# Substitutions in a minibinder modelled against a conserved phage C-terminal domain

The target is a conserved phage C-terminal domain-containing protein from Achromobacter marplatensis, possibly one domain of it: MSGKPDVDPAEEPKSKPVKATNAQAREILAYLNARTGCDYRDVESNLSLIRARIDEGYSVQEVKAVIDDREAKWRGNDKMWPYMRPETLFGARKFSGYVGQVKPTAPGAGWWIKAGFGTPFEAENAGCSEKT

The starting design is a 93-residue minibinder: MSKEKSKEEFEKEIKKRAREIIKKLSSEEKKRYKYLSKKYNESPKNLTIEEKYEYFNIDTALDILNGADPLEEYQILVENLEKLKEEYKKENQ

The site is largely helical. It presents the target's basic Arg53, Arg70, Arg93 and Lys94, along with aromatic and nonpolar surface from Trp74, Met80, Tyr83 and Tyr98. The binder faces it with helices 2, 3 and 4 and their connecting loops. All structures and effects described here are computed, with each outcome resting on how a predicted interface is rated and none on experiment. Every round starts from, and is compared with, the best design so far, called the template. Substitutions always refer to the binder.

## Round 1: K5E

Lys5, in binder helix 1, makes no steady contact with the target. With glutamate there, the design ranks better and becomes the template. Glu5 makes no steady contact either, so the interface does not explain the gain. A more negative binder may suit this basic site, but that is conjecture.

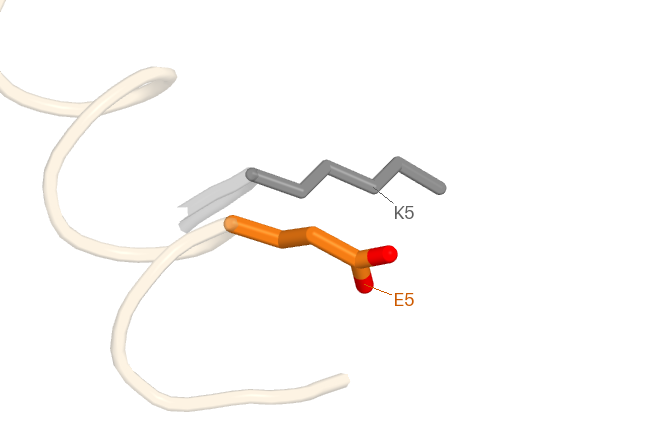
K5E, with no target residue near enough to draw; in all close-ups the old side chain is gray, the new one orange and target residues blue. Dashes in these pictures mark polar contacts in a single prediction; some don't hold up in repeat predictions, and the text doesn't count them.

## Round 2: S6L/A68M/K83R

Binder Ser6 in helix 1 has no steady target contact, Ala68 in the loop after helix 3 rests against target Met80, and Lys83 in helix 4 grazes target Ser96. The combination comes out ahead in the prediction, and all three substitutions enter the template.

Leu6 remains off the interface. Met68 reaches across target Trp74, Met80, Tyr83 and Thr88, a largely nonpolar patch suited to a long, flexible side chain. Arg83 lies against Ser96 and hydrogen-bonds to its side chain and backbone. Binder Asn41 also gains hydrogen bonds to target Arg53 and Ala92. Both the added packing and the polar contacts may help, but no single substitution can be credited.

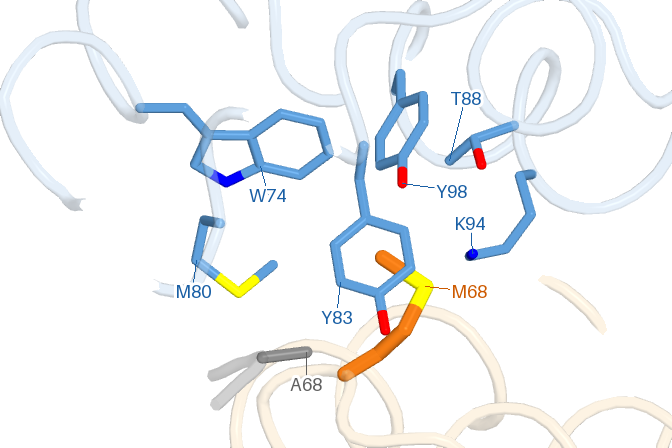
A68M beside target Trp74, Met80, Tyr83, Thr88, Lys94 and Tyr98.

## Round 3: Y40W

Tyr40, in binder helix 2, packs against target Ala92 and Arg93. The tryptophan variant ranks far worse. Trp40 touches the same residues, but binder Asn41 loses its hydrogen bonds to Arg53 and Ala92, and binder Tyr55 leaves Arg93. The larger ring probably disturbs the fit of its neighbours.

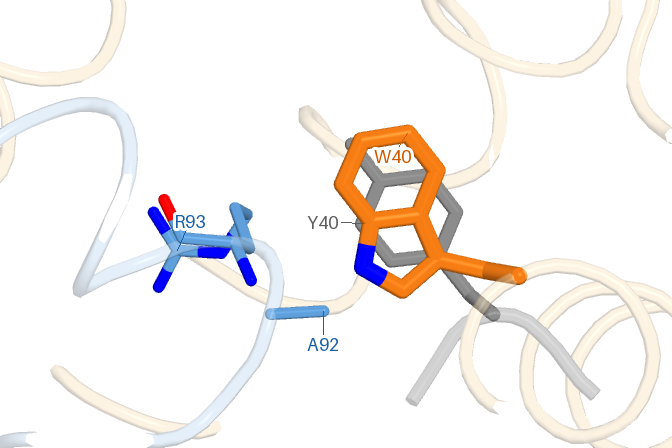
Y40W beside target Ala92 and Arg93.

## Round 4: D63K

Asp63, in binder helix 3, forms salt bridges with target Arg93 and Lys94. Lysine puts the design far behind in the prediction, and no reliable binding arrangement emerges. A long, positive side chain facing these basic residues is likely to be repelled.

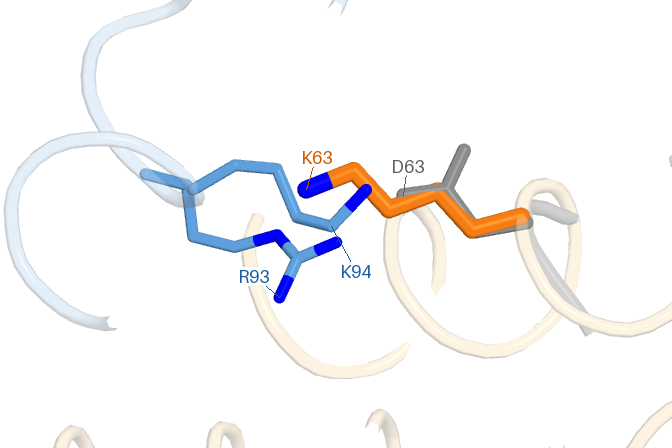
D63K near target Arg93 and Lys94, with the variant laid onto the template's pose.

## Round 5: F56Y/M68I/N80Q

Binder Phe56 in helix 3 and Asn80 in helix 4 both lie against target Arg93, to which Asn80 also hydrogen-bonds, while Met68 covers the Trp74 patch. Together the substitutions rank far worse.

Tyr56 and Gln80 stay in contact with Arg93, but Ile68 packs only against Tyr83, and binder Arg83 loses part of its hold on Ser96. The shorter reach of branched isoleucine is a plausible contributor, though it is not tested alone.

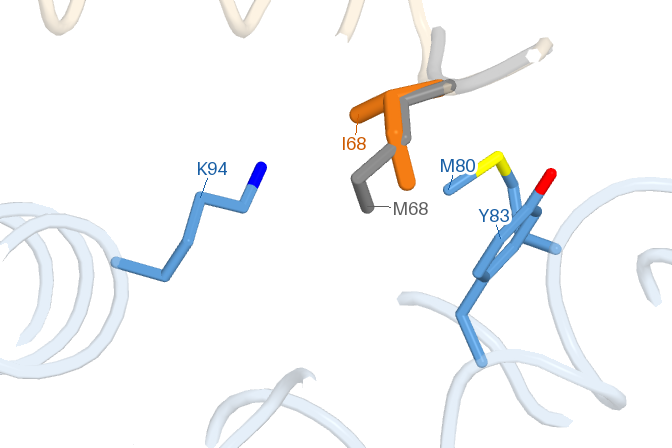
M68I beside target Met80, Tyr83 and Lys94, with the old binder laid onto the new pose.

## Round 6: N66W/D69Y/I76Y

Binder Asn66, in helix 3, hydrogen-bonds through its backbone to target Tyr83. Asp69 in the following loop only brushes target Met80, and Ile76 in helix 4 sits against target Lys94, Gly97 and Tyr98. This variant falls far behind in the prediction and cannot be placed with confidence. The added aromatic bulk may crowd the interface, but the responsible position is unknown.

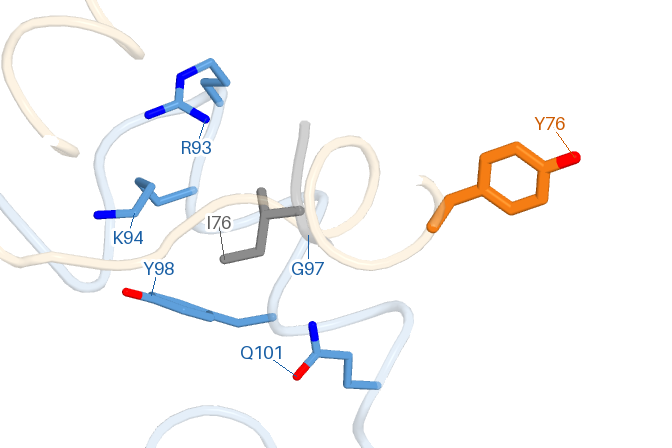
I76Y near target Arg93, Lys94, Gly97, Tyr98 and Gln101, with the variant laid onto the template's pose.

## Round 7: D59Y

Asp59, in binder helix 3, lies against target Arg93 and forms a salt bridge with it. With tyrosine, the design ranks far worse. Tyr59 hydrogen-bonds to Arg93 and packs against it and Lys94, yet binder Asn41 loses its hydrogen bonds and binder Pro44 leaves target Glu56. The ring appears to be a poor exchange for the charge pair and may displace that edge of the interface.

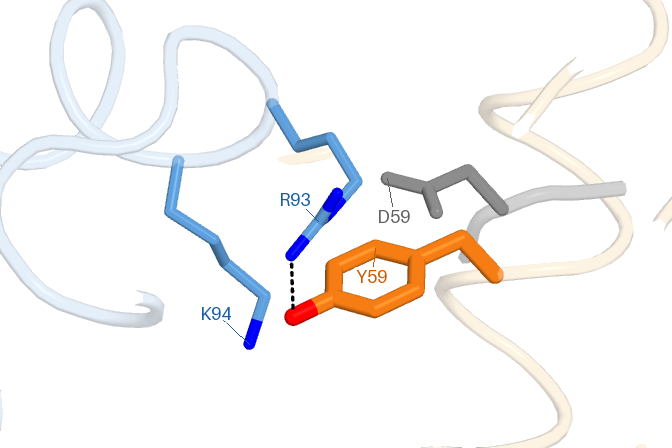
D59Y beside target Arg93 and Lys94.

## Round 8: N41V/F56W/I76V

Asn41, in binder helix 2, touches target Leu49 and hydrogen-bonds to Arg53 and Ala92. Binder Phe56 rests on Arg93, and Ile76 on Lys94, Gly97 and Tyr98. The set ranks far worse, with no dependable model of the complex. Valine lacks the polar amide of Asn41, and the other substitutions alter packing, so several causes are possible.

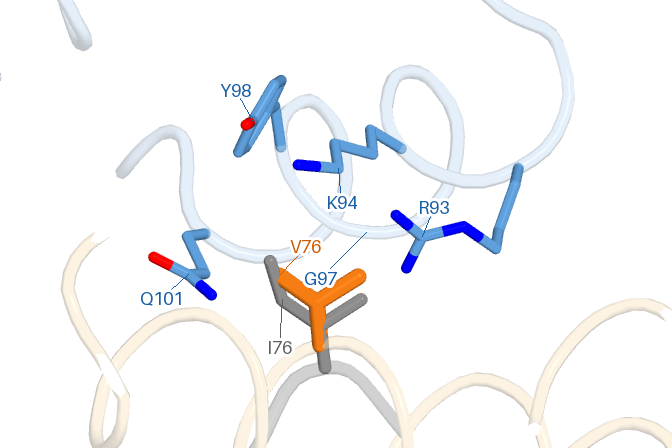
I76V near target Arg93, Lys94, Gly97, Tyr98 and Gln101.

## Round 9: P44H

Pro44, in the binder loop after helix 2, touches target Glu56. Histidine comes out about level in the prediction, and the template keeps proline. His44 preserves the contact and adds a backbone hydrogen bond to Glu56, which evidently brings little at this edge of the site.

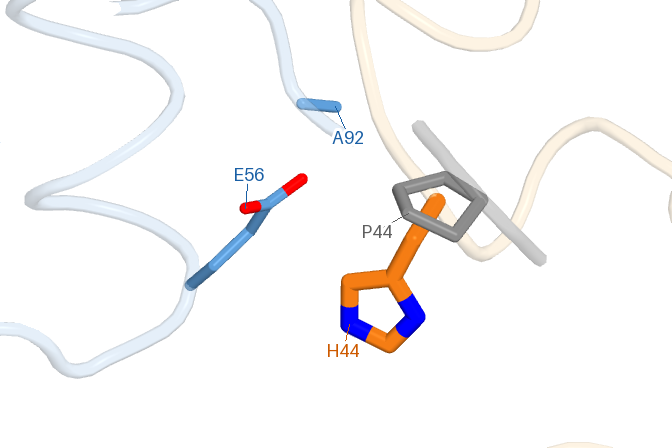
P44H beside target Glu56 and Ala92.

## Round 10: E73Y

Glu73, in binder helix 4, forms a salt bridge with target Lys94. The tyrosine variant comes out far behind in the prediction. Tyr73 packs against Lys94 and Tyr98 and hydrogen-bonds to the latter, while binder Asp59 picks up a salt bridge to Lys94. However, binder Met68 loses Trp74 and Arg83 loosens from Ser96. The lost charge and these knock-on changes probably outweigh the new contacts.

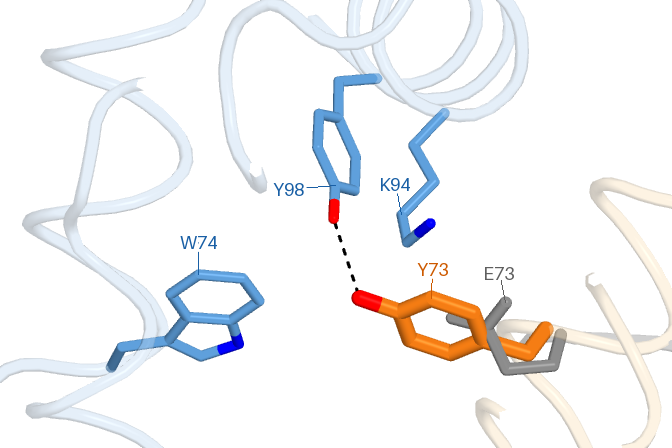
E73Y beside target Trp74, Lys94 and Tyr98, with the old binder laid onto the new pose.

## Round 11: G67R/M68G/E73Q

Binder Gly67 lightly touches target Lys79, Met80 and Tyr83, Met68 covers the Trp74 patch, and Glu73 pairs with Lys94. The resulting design ranks far worse.

Arg67 brings positive charge close to Lys94, Gly68 scarcely reaches Met80 and Tyr83, and Gln73 trades the salt bridge for a hydrogen bond to Tyr98. Binder Arg83 again loses some contact with Ser96. Repulsion, lost packing and lost charge could each contribute.

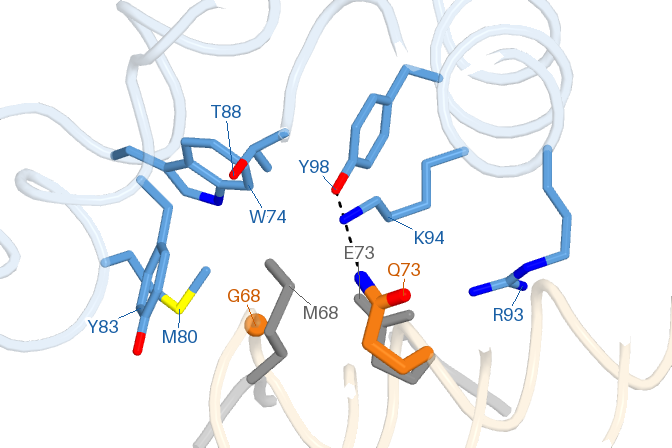
M68G and E73Q amid target Trp74, Met80, Tyr83, Thr88, Arg93, Lys94 and Tyr98.

## Round 12: N41F/P44K/F56E

Binder Asn41 contacts target Leu49, Arg53 and Ala92, Pro44 meets Glu56, and Phe56 rests on Arg93. The prediction puts this combination far behind and leaves its placement uncertain. As in round 8, the amide of Asn41 and the ring of Phe56 are replaced together, so their roles cannot be separated.

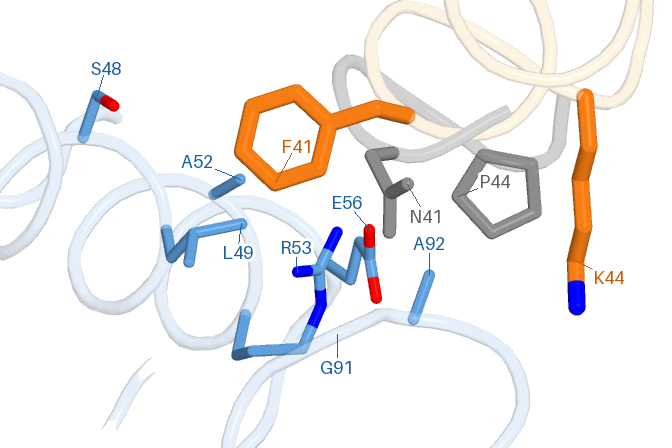
N41F and P44K near target Leu49, Ala52, Arg53, Glu56 and Ala92, with the variant laid onto the template's pose.

## Round 13: I76D

Binder Ile76 lies against target Lys94, Gly97 and Tyr98. With aspartate, the design ranks worse. Asp76 forms a salt bridge with Arg93 but gives up the original packing. Binder Asn80 loses its hydrogen bond to Arg93, and binder Glu72 its salt bridge to Arg70. The new charge pair seems insufficient to offset these losses.

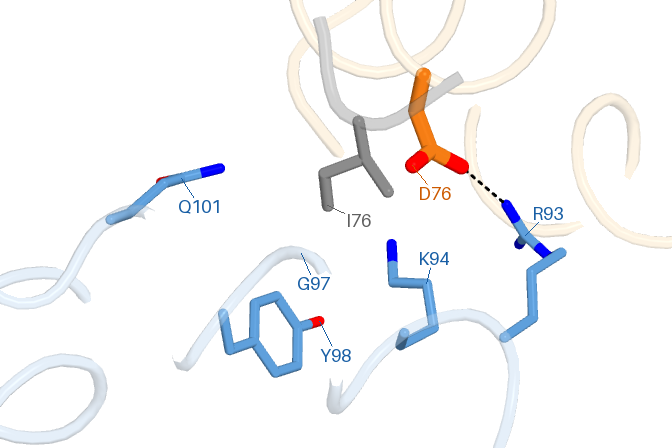
I76D near target Arg93, Lys94, Gly97, Tyr98 and Gln101.

## Round 14: Y40R

The ring of binder Tyr40 rests on target Ala92 and Arg93. Arginine ranks far worse, giving no trustworthy pose. It removes the ring and would set a like charge beside Arg93. Taken with round 3, this suggests that both size and chemistry are constrained here.

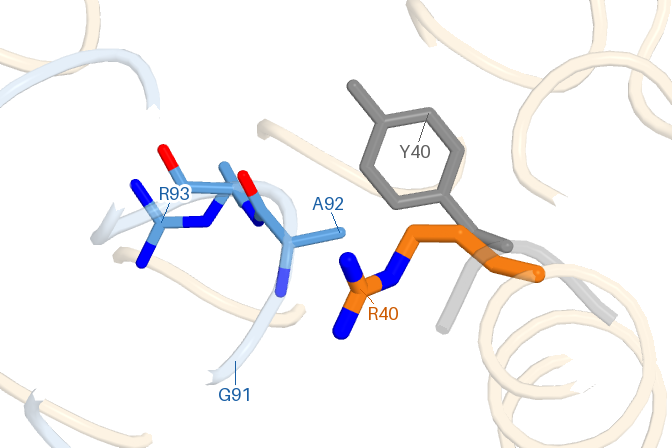
Y40R near target Gly91, Ala92 and Arg93, with the variant laid onto the template's pose.

## Round 15: D69L

Binder Asp69 makes only glancing contact with target Met80. Leucine leaves the design far behind in the prediction, without a confident placement. So slight a contact does not explain the result. Aspartate may help shape the loop carrying Met68, or supply useful negative charge.

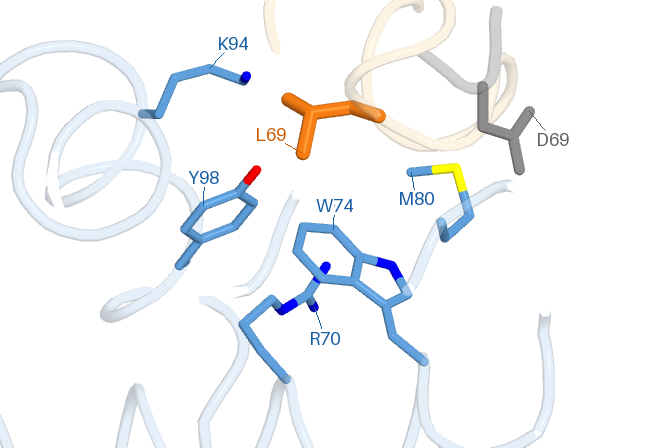
D69L near target Arg70, Trp74, Met80, Lys94 and Tyr98, with the variant laid onto the template's pose.

## Round 16: Y40K/E42K/D63R

Binder Tyr40 packs against target Ala92 and Arg93, Glu42 in helix 2 just reaches Ala52, and Asp63 pairs with Arg93 and Lys94. The variant ranks far worse and yields no reliable complex. Every substitution adds positive charge, so repulsion is a likely cause, in line with rounds 4 and 14.

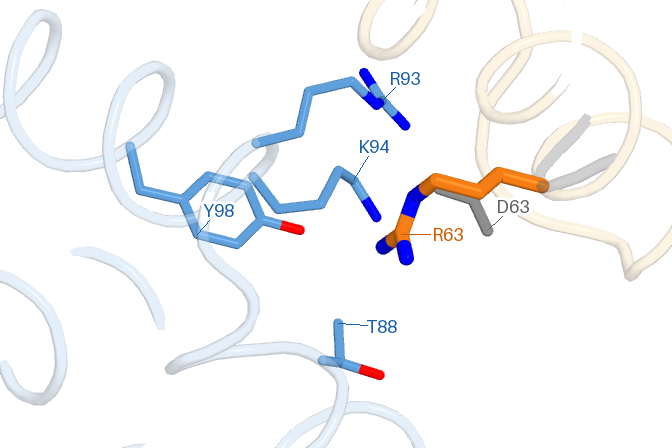
D63R near target Thr88, Arg93, Lys94 and Tyr98, with the variant laid onto the template's pose.

## Round 17: E72Y

Glu72, in binder helix 4, forms a salt bridge with target Arg70. Tyrosine comes out far behind in the prediction. Tyr72 instead lies against target Gln101 and hydrogen-bonds to it, while binder Ile76 loses Tyr98 and Asn80 its hydrogen bond to Arg93. The charge pair may help hold helix 4 in place.

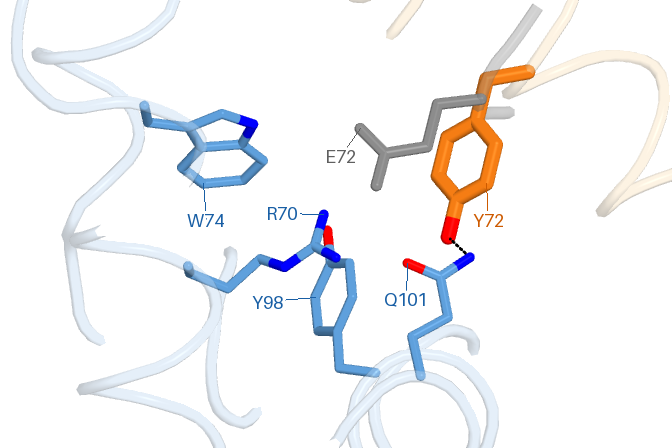
E72Y near target Arg70, Trp74, Tyr98 and Gln101.

## Round 18: I76W

Binder Ile76 fills the space beside target Lys94, Gly97 and Tyr98. The tryptophan variant ranks about the same, and isoleucine stays in the template. The binder shifts, with Trp76 lying against Arg93 and binder Asn66 against Tyr83, while binder Tyr55 and Thr60 lose their Arg93 contacts. Gains and losses seem to cancel, so a large ring at this position can be accommodated.

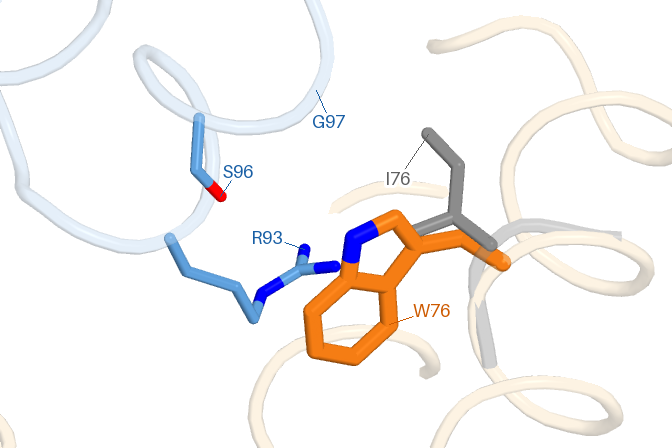
I76W beside target Arg93, Ser96 and Gly97, with the old binder laid onto the new pose.

## Round 19: D63S

Binder Asp63 forms salt bridges with target Arg93 and Lys94. With serine, the design ranks better and becomes the template. Ser63 hydrogen-bonds to Lys94, and the salt bridge to that lysine passes from binder Glu73 to Asp59, with Glu73 now paired to Arg93. A small, neutral side chain may relieve crowding among the binder's acids without the repulsion expected from lysine or arginine.

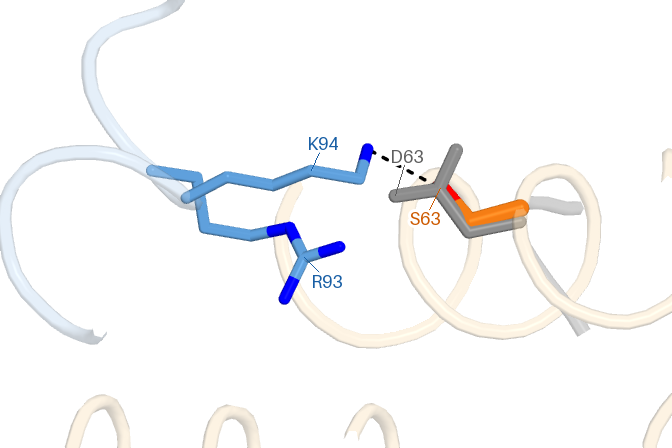
D63S beside target Arg93 and Lys94.

## What the predictions favor

The best design carries K5E/S6L/D63S/A68M/K83R, ranks far better than the start and has a confidently predicted interface. Its sequence is: MSKEELKEEFEKEIKKRAREIIKKLSSEEKKRYKYLSKKYNESPKNLTIEEKYEYFNIDTALSILNGMDPLEEYQILVENLERLKEEYKKENQ

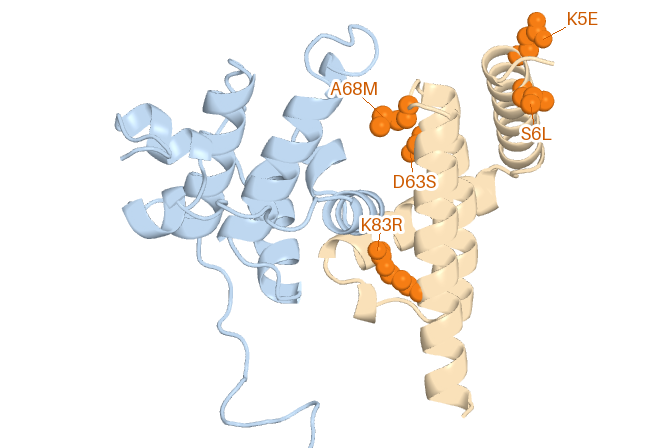
The final complex, with the target pale blue, the binder pale orange and side chains that differ from the start as orange spheres.

Target Arg93 and Lys94 form the centre of the modelled interface. Binder Tyr40, Tyr55 and Phe56 pack against Arg93, Thr60 and Asn80 hydrogen-bond to it, and Asp59 and Glu73 supply salt bridges. The predictions favor tyrosine at 40, acids at 59 and 73, another acid at 72 facing Arg70, and a small, neutral polar residue at 63. Asp69 is also worth keeping, although its role is unclear.

Around this centre, the best design has a long, flexible nonpolar side chain at 68 over the Trp74 patch, a hydrophobic one at 76 against Gly97 and Tyr98, Asn41 bonded to Arg53 and Ala92, and Arg83 bonded to Ser96. Support for the choices at 41, 56, 68, 80 and 83 comes only from combined substitutions. Position 44 tolerates histidine, and 76 tolerates tryptophan.

The predictions argue against positive charge at 40 or 63, a larger ring at 40, aspartate at 76, and tyrosine in place of the acids at 59, 72 or 73. A new contact is expected to help only if the surrounding interface holds together.